Engineer: The target is a Staphylococcal accessory regulator family protein from Staphylococcus: MKLEEALIVSNEVRKAIKRKSKLSAFDYYVWSELISIYIEQDSVIYIKSFVEGISQKTKIDKMKVVTSLKKLDYIGFIHKHKSDIDERKVYLSVDKKQYELFKDLSQSVTEQLKKLH

The starting nanobody, numbered sequentially, is: QVQLVESGGGLVQAGGSLRLSCAASGYTGIIFLMGWYRQAPGKERELVAGILAFIDFTYYADSVKGRFTISRDNAKNTVYLQMNSLKPEDTAVYYCAAIDIVDPDGLYWGQGTQVTVSS

Predicted starting complex, target first:
């Protein structure tokens, strides 16, 4: 029973996320943060504020966060919108269908992990 | 930067209970998995229990299932291990550990807290 068991569990979770969602653990984390904003406020957030917040929190380069957001938008897990007032401003949102998808995928990952443990 | 501080250890009679706490300071959300390890004298460090940060999943070593419960208080950045029905075999130094979300080999450790279960 060893130090590496936590790393083994971590790798199993990362693989389960990738299998069910095609996301890296970091992409999934970025998605979960937007889901949390949806749950708390049912509101939008400007992309610049979100990227800065995640980058400071994780110490990850802002471009990695932007890349994750582009992927999430492309696959339909979140929305990106230009502001009606200032088209240079982009905001992010999650709708009810996307929230339900997040819940369903999270449950599927949990079920896979239970079968392995 | 990230510091994990354990508390709640001590001496307890067999059949008793203890609750361990692990408070994270400097922690900003880079943690993917948090858990407890223990190391008895002359033995290797072993995984006891773990909890994921944003997926509703916990796991336990077979030797503690049904007796120990891990939980997390996100508002306090604290993870707990409730230890019930303690046995002398549970005697060990208990370490809190955290795994980084990006670096799968990134691992942070606390200093440990002693748990001693007398017969």
């Amino acid at each position: 029973m060893k130090l590496e068991e936590a790393l083994i569990v971590s790798n199993e979770v990362r693989k389960a996320i990738k299998r069910k969602s095609k996301l890296s653990a970091f992409d999934y984390y970025v998605w979960s943060e937007l889901i949390s904003i949806y749950i708390e406020q049912d509101s939008v957030i400007y992309i610049k504020s979100f990227v800065e917040g995640i980058s400071q929190k994780t110490k990850i380069d802002k471009m990695k966060v932007v890349t994750s957001l582009k992927k999430l938008d492309y696959i339909g897990f979140i929305h990106k919108h230009k502001s009606d007032i200032d088209e240079r401003k982009v905001y992010l949102s999650v709708d009810k269908k996307q929230y339900e998808l997040f819940k369903d995928l999270s449950q599927s990952v949990t079920e896979q992990l239970k079968k392995l443990h | 930067q990230v510091q994990l501080v354990e508390s709640g250890g001590g001496l307890v009679q067999a059949g008793g209970s203890l609750r361990l706490s692990c408070a994270a300071s400097g922690y900003t959300g880079i943690i993917f998995l948090m858990g407890w390890y223990r190391q008895a004298p002359g033995k290797e460090r072993e995984l006891v229990a773990g909890i994921l940060a944003f997926i509703d999943f916990t796991y336990y070593a077979d030797s503690v299932k049904g007796r120990f419960t891990i939980s997390r208080d996100n508002a306090k950045n604290t993870v707990y291990l409730q230890m019930n029905s303690l046995k002398p075999e549970d005697t060990a130094v208990y370490y809190c550990a955290a795994i980084d979300i990006v670096d799968p080999d990134g691992l942070y450790w606390g200093q440990g807290t002693q748990v001693t279960v007398s017969s």

Analyst: Every structure and binding outcome here is a computed estimate, and none is a measurement.

Engineer: If F54K/F57I/I101E/D103S were made, would binding suffer?

Analyst: Yes, badly, the prediction says. Binder F54 lay against target Y29, F57 against target L113 and K114, and I101 against target Y29, while D103 only grazed target R14. No reliable pose remains. Putting charges beside an aromatic ring may be costly, but no single substitution can be blamed.

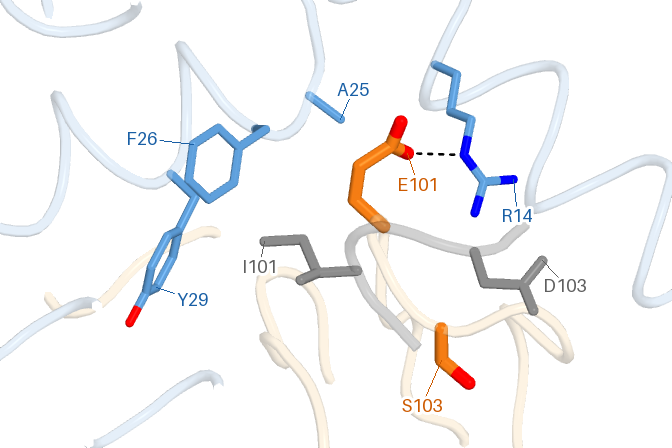
I101E and D103S near target R14, A25, F26 and Y29, with old side chains gray, new ones orange and target residues blue. In every panel, a dashed line is a polar contact in that particular model; some don't hold up in repeat predictions, and the text doesn't count them.

Engineer: Is F54L/D56H/Y59F/P104S harmful or helpful?

Analyst: Very helpful, by prediction, and it becomes the parent sequence. In CDR2, L54 touches target Y28 as well as Y29, and F59 gains a contact with target V9. H56 loses the backbone hydrogen bond to target T110, while S104 in CDR3 still meets target R14. Added hydrophobic packing may explain the gain, though the four share the credit.

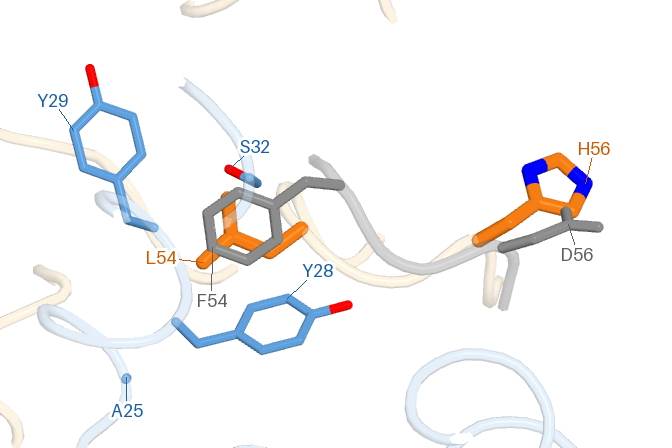
F54L and D56H with target A25, Y28, Y29 and S32.

Engineer: Rate I30P as positive, negative or null for affinity.

Analyst: Negative, as predicted. I30 in CDR1 touches target F26, Y29, T58 and I60, whereas proline keeps only Y29 and T58. Binder T28 also loses target K59. The short, rigid ring probably limits the loop's reach.

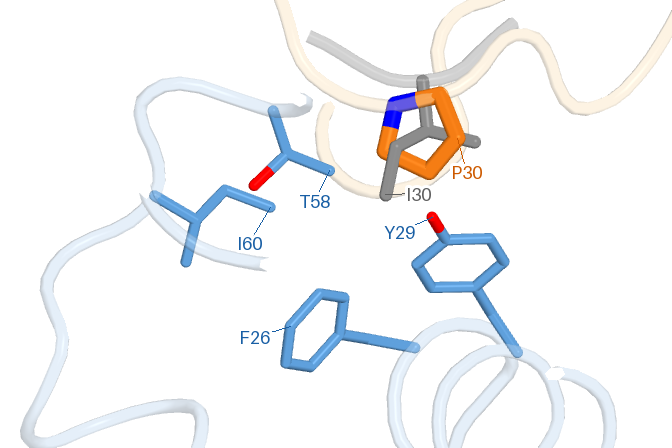
I30P with target F26, Y29, T58 and I60.

Engineer: In which direction does S104F push binding?

Analyst: Sharply downward, in the model. Phenylalanine keeps serine's contact with target R14 and adds A25, but binder F32 loses both, and binder L33 loses target V9. The new ring seems to displace CDR1, which contacts gained elsewhere do not offset.

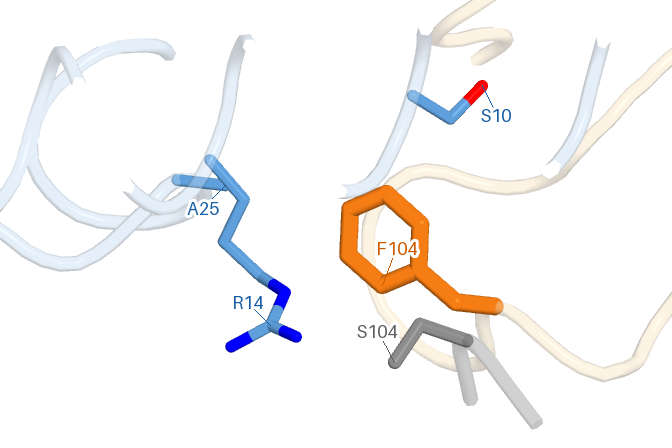
S104F with target S10, R14 and A25.

Engineer: Would F32W/L33E/L54Y/I101M bind any differently from the parent sequence?

Analyst: Yes, far more weakly, by prediction. Binder F32 sat against target S10, V13, R14 and A25, and L33 against target A6, V9 and S10. Binder L54 and I101 shared target Y29. Larger rings and a charge may disrupt this close packing, but without a trustworthy pose the cause is unresolved.

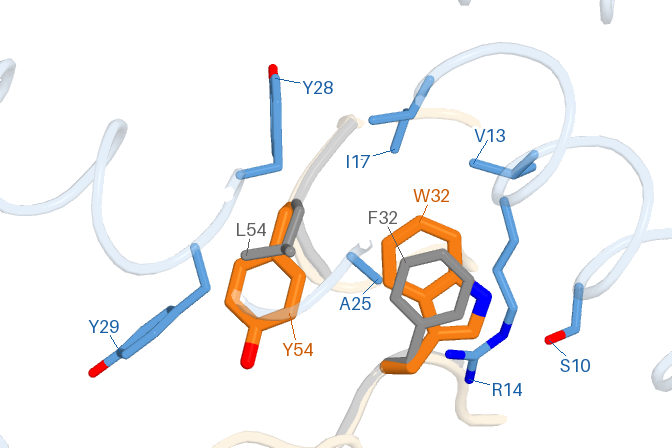
L54Y and F32W, laid onto the parent's pose, with target S10, V13, R14, I17, A25, Y28 and Y29.

Engineer: Would binding suffer with S104W?

Analyst: Yes, a large loss is predicted. Serine rested against target R14, and with tryptophan the model finds no convincing complex. As with phenylalanine, a bulky ring probably lacks room here.

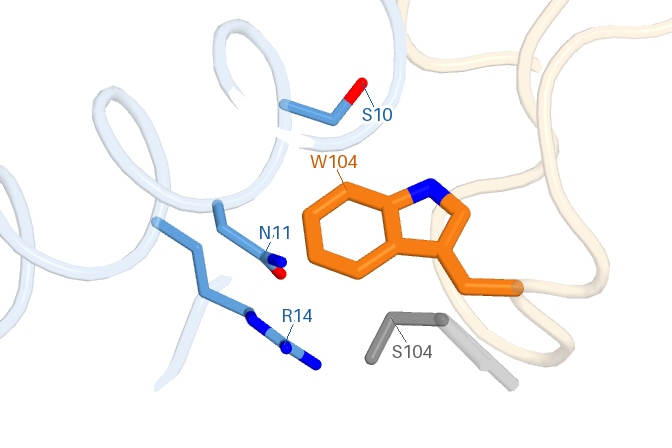
S104W with target S10, N11 and R14.

Engineer: Does F57I/I99L/S104F/D105E help or harm?

Analyst: It is expected to do great harm, and no dependable pose emerges. Binder F57 covered target L113 and K114, I99 covered target A6, L7 and S10, and D105 brushed L7. S104F, already damaging alone, could account for the loss, so we learn little about the others.

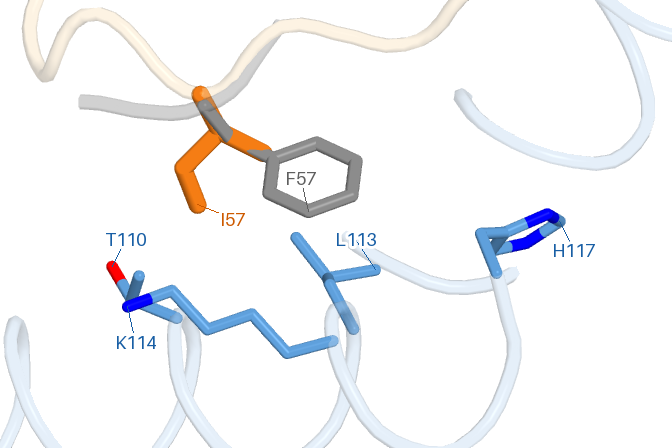
F57I, laid onto the parent's pose, with target T110, L113, K114 and H117.

Engineer: Is I99R positive, negative or null for affinity?

Analyst: Negative, the model suggests. Arginine hydrogen-bonds to target S10, N11 and the L7 backbone, but gives up isoleucine's packing on A6 and brings its positive charge near target R14. Framework Y37 also loses its hydrogen bond to target A6. Repulsion and lost packing plausibly outweigh the new bonds.

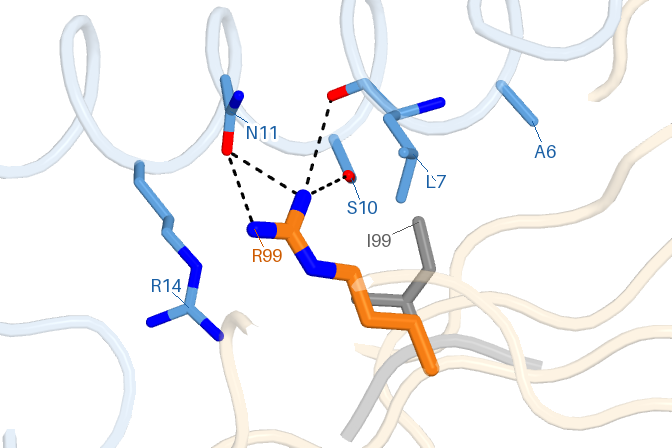
I99R with target A6, L7, S10, N11 and R14.

Engineer: Which way does L52F move binding?

Analyst: Steeply down, by prediction. Leucine in CDR2 rests on target V13, and phenylalanine yields no credible pose. Both are hydrophobic, so the difficulty is probably shape, with a flat ring fitting poorly where a branched chain sat.

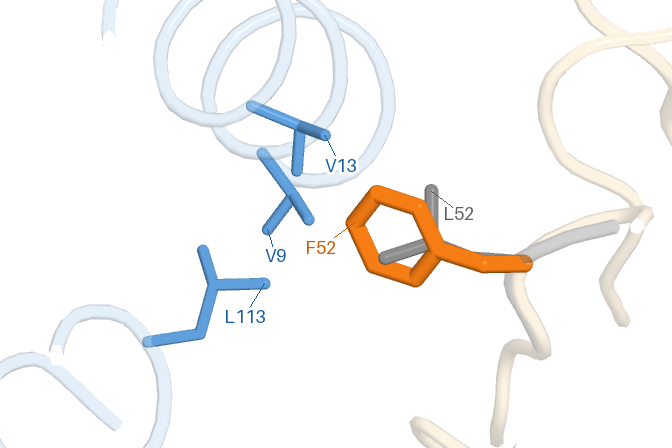
L52F, laid onto the parent's pose, with target V9, V13 and L113.

Engineer: Would L54I/I99Q/I101W/S104D change how strongly the binder holds?

Analyst: Yes, it is predicted to hold much more weakly, with no settled pose. Binder L54 met target Y28 and Y29, I99 the target's first helix, and S104 target R14. Binder I101 nestled against target A25, F26 and Y29. Tryptophan may overfill that site, though it comes with three other changes.

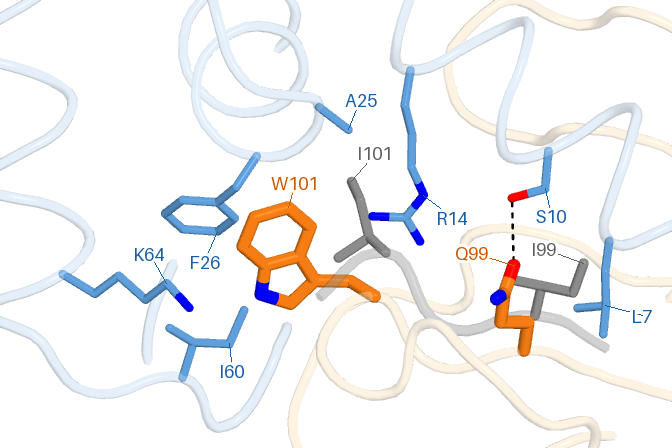
I101W and I99Q with target L7, S10, R14, A25, F26, I60 and K64.

Engineer: If D105T were made, would binding suffer?

Analyst: No, predicted binding improves, and this design becomes the parent sequence. Aspartate and threonine at this CDR3 position both only skim target L7, so the contacts do not explain the gain.

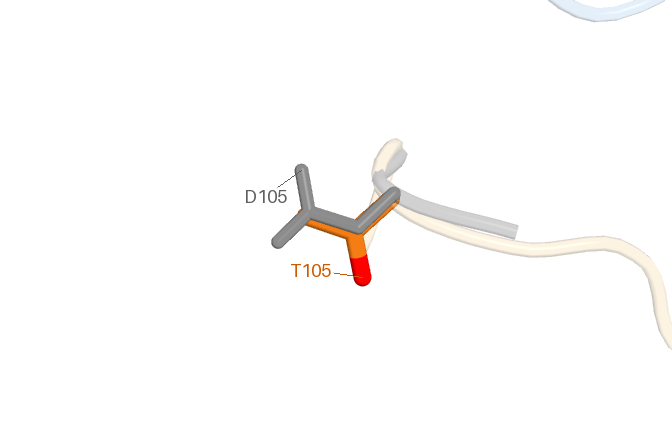
D105T, with no target residue close enough to be drawn.

Engineer: Is T28G/F59Y/I99V/L107N harmful or helpful?

Analyst: Very harmful, according to the model, which cannot place the binder reliably. Binder T28 touched target K59, F59 touched target V9, and I99 and, faintly, L107 met target A6 and L7. Each replacement is smaller or more polar, so several packing losses may add up.

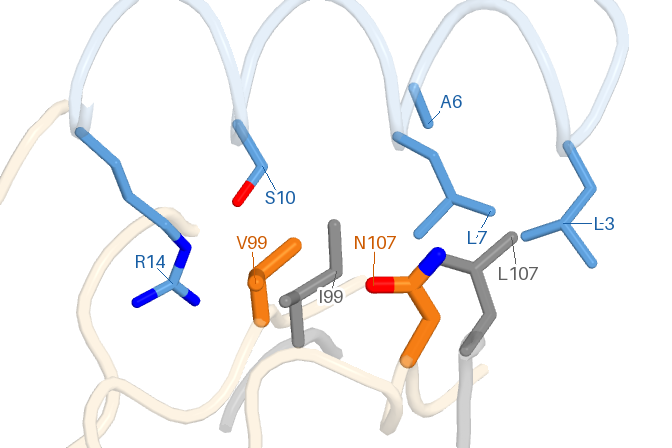
I99V and L107N with target L3, A6, L7, S10 and R14.

Engineer: How does I30R rate for affinity?

Analyst: Positive, in the prediction, and it is the new parent sequence. Arginine gives up target F26 and Y29 but keeps T58 and I60, and hydrogen-bonds to the T58 backbone. Binder Y27 now lies along target K57, T58 and K59, while binder T28 loses K59. Unlike proline, the long side chain seems to anchor CDR1 here.

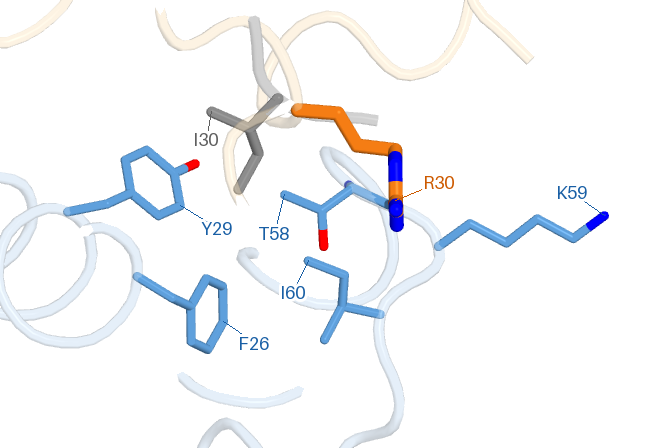
I30R with target F26, Y29, T58, K59 and I60.

Engineer: In which direction does Y27T/I55M/H56R/I101A push binding?

Analyst: Far downward, as computed, and the pose changes. Binder position 27 loses target K57 through K59, position 55 loses target Y28, V109 and T110, and position 56 loses its light touch on T110. Binder A101 keeps target Y29 but trades the backbone hydrogen bond to R14 for one to F26. Several anchors go together, so none can be singled out.

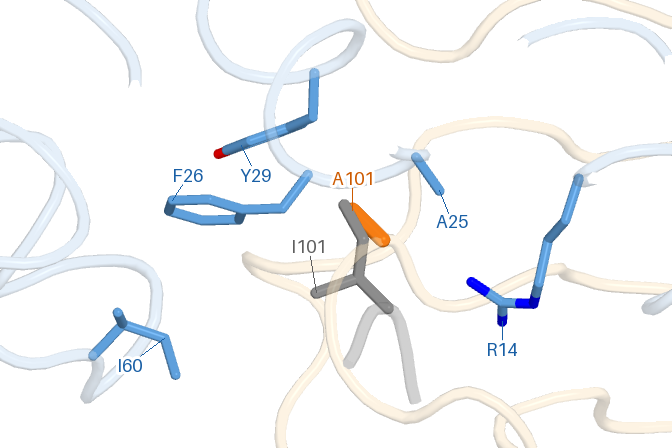
I101A with target R14, A25, F26, Y29 and I60.

Engineer: Would L33S bind any differently from the parent sequence?

Analyst: Yes, more weakly, the model indicates. Leucine leans on target S10, while serine makes no lasting contact. Framework Y37 also loses its hydrogen bonds to the backbone of target L3 and A6. Leucine's bulk probably helps seat the binder along this helix.

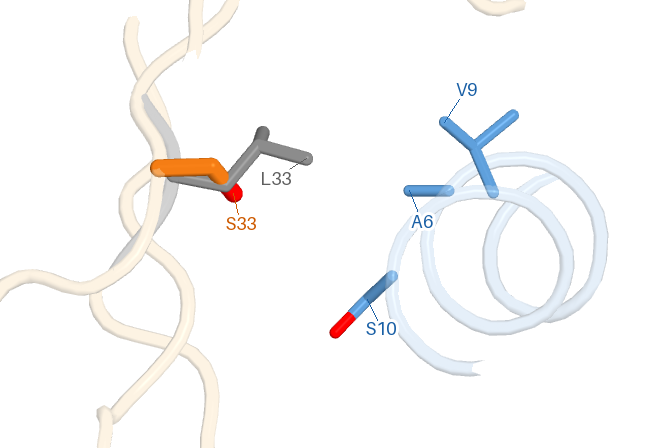
L33S with target A6, V9 and S10.

Engineer: Would L52H make binding suffer?

Analyst: Yes, predicted binding falls greatly. Leucine's contact with target V13 disappears, and in a different pose histidine hydrogen-bonds to target Y28 and touches target F102 and S106. Like phenylalanine, this ring seems unable to take leucine's place.

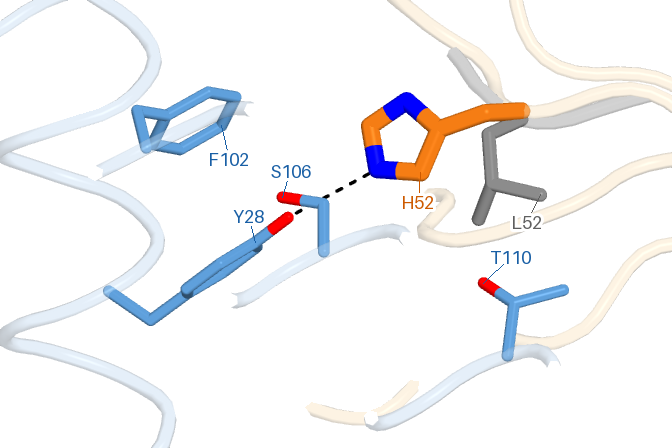
L52H with target Y28, F102, S106 and T110, with the old binder laid onto the new pose.

Engineer: Which design is best overall?

Analyst: The one carrying I30R/F54L/D56H/Y59F/P104S/D105T, which has a confidently modelled interface and is predicted to bind far better than the start: QVQLVESGGGLVQAGGSLRLSCAASGYTGRIFLMGWYRQAPGKERELVAGILALIHFTFYADSVKGRFTISRDNAKNTVYLQMNSLKPEDTAVYYCAAIDIVDSTGLYWGQGTQVTVSS

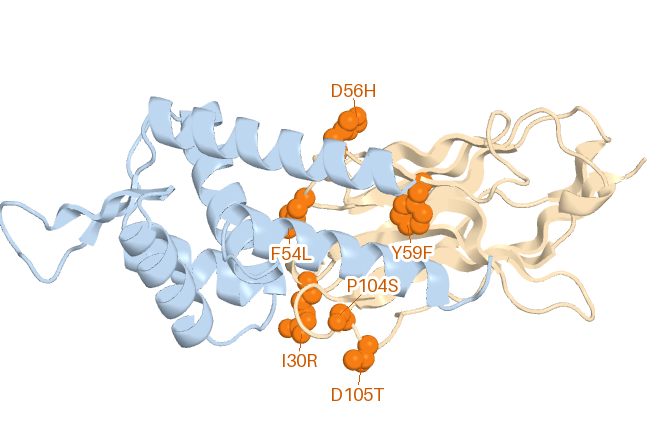
The whole final complex, with the target pale blue, the binder pale orange and side chains that differ from the start as orange spheres.

Engineer: What does this target want from a binder?

Analyst: The predictions favor closely fitted, mostly hydrophobic side chains along the target's first helix, from L3 to R14. Single substitutions support leucine at binder positions 33 and 52, isoleucine at 99, and a compact residue such as serine at 104. They also favor arginine at 30, reaching the target T58 backbone, and, for unclear reasons, threonine at 105.

Other binder positions rest on contacts and combined changes. Aromatic F32 and F59 meet the same helix, branched L54, I55 and I101 pack around target Y28 and Y29, F57 covers target L113 and K114, and Y27 lies along target K57 through K59.

The predictions argue against rings at binder position 52, large aromatics at 104, proline at 30, serine at 33, and a positive charge at 99 beside target R14.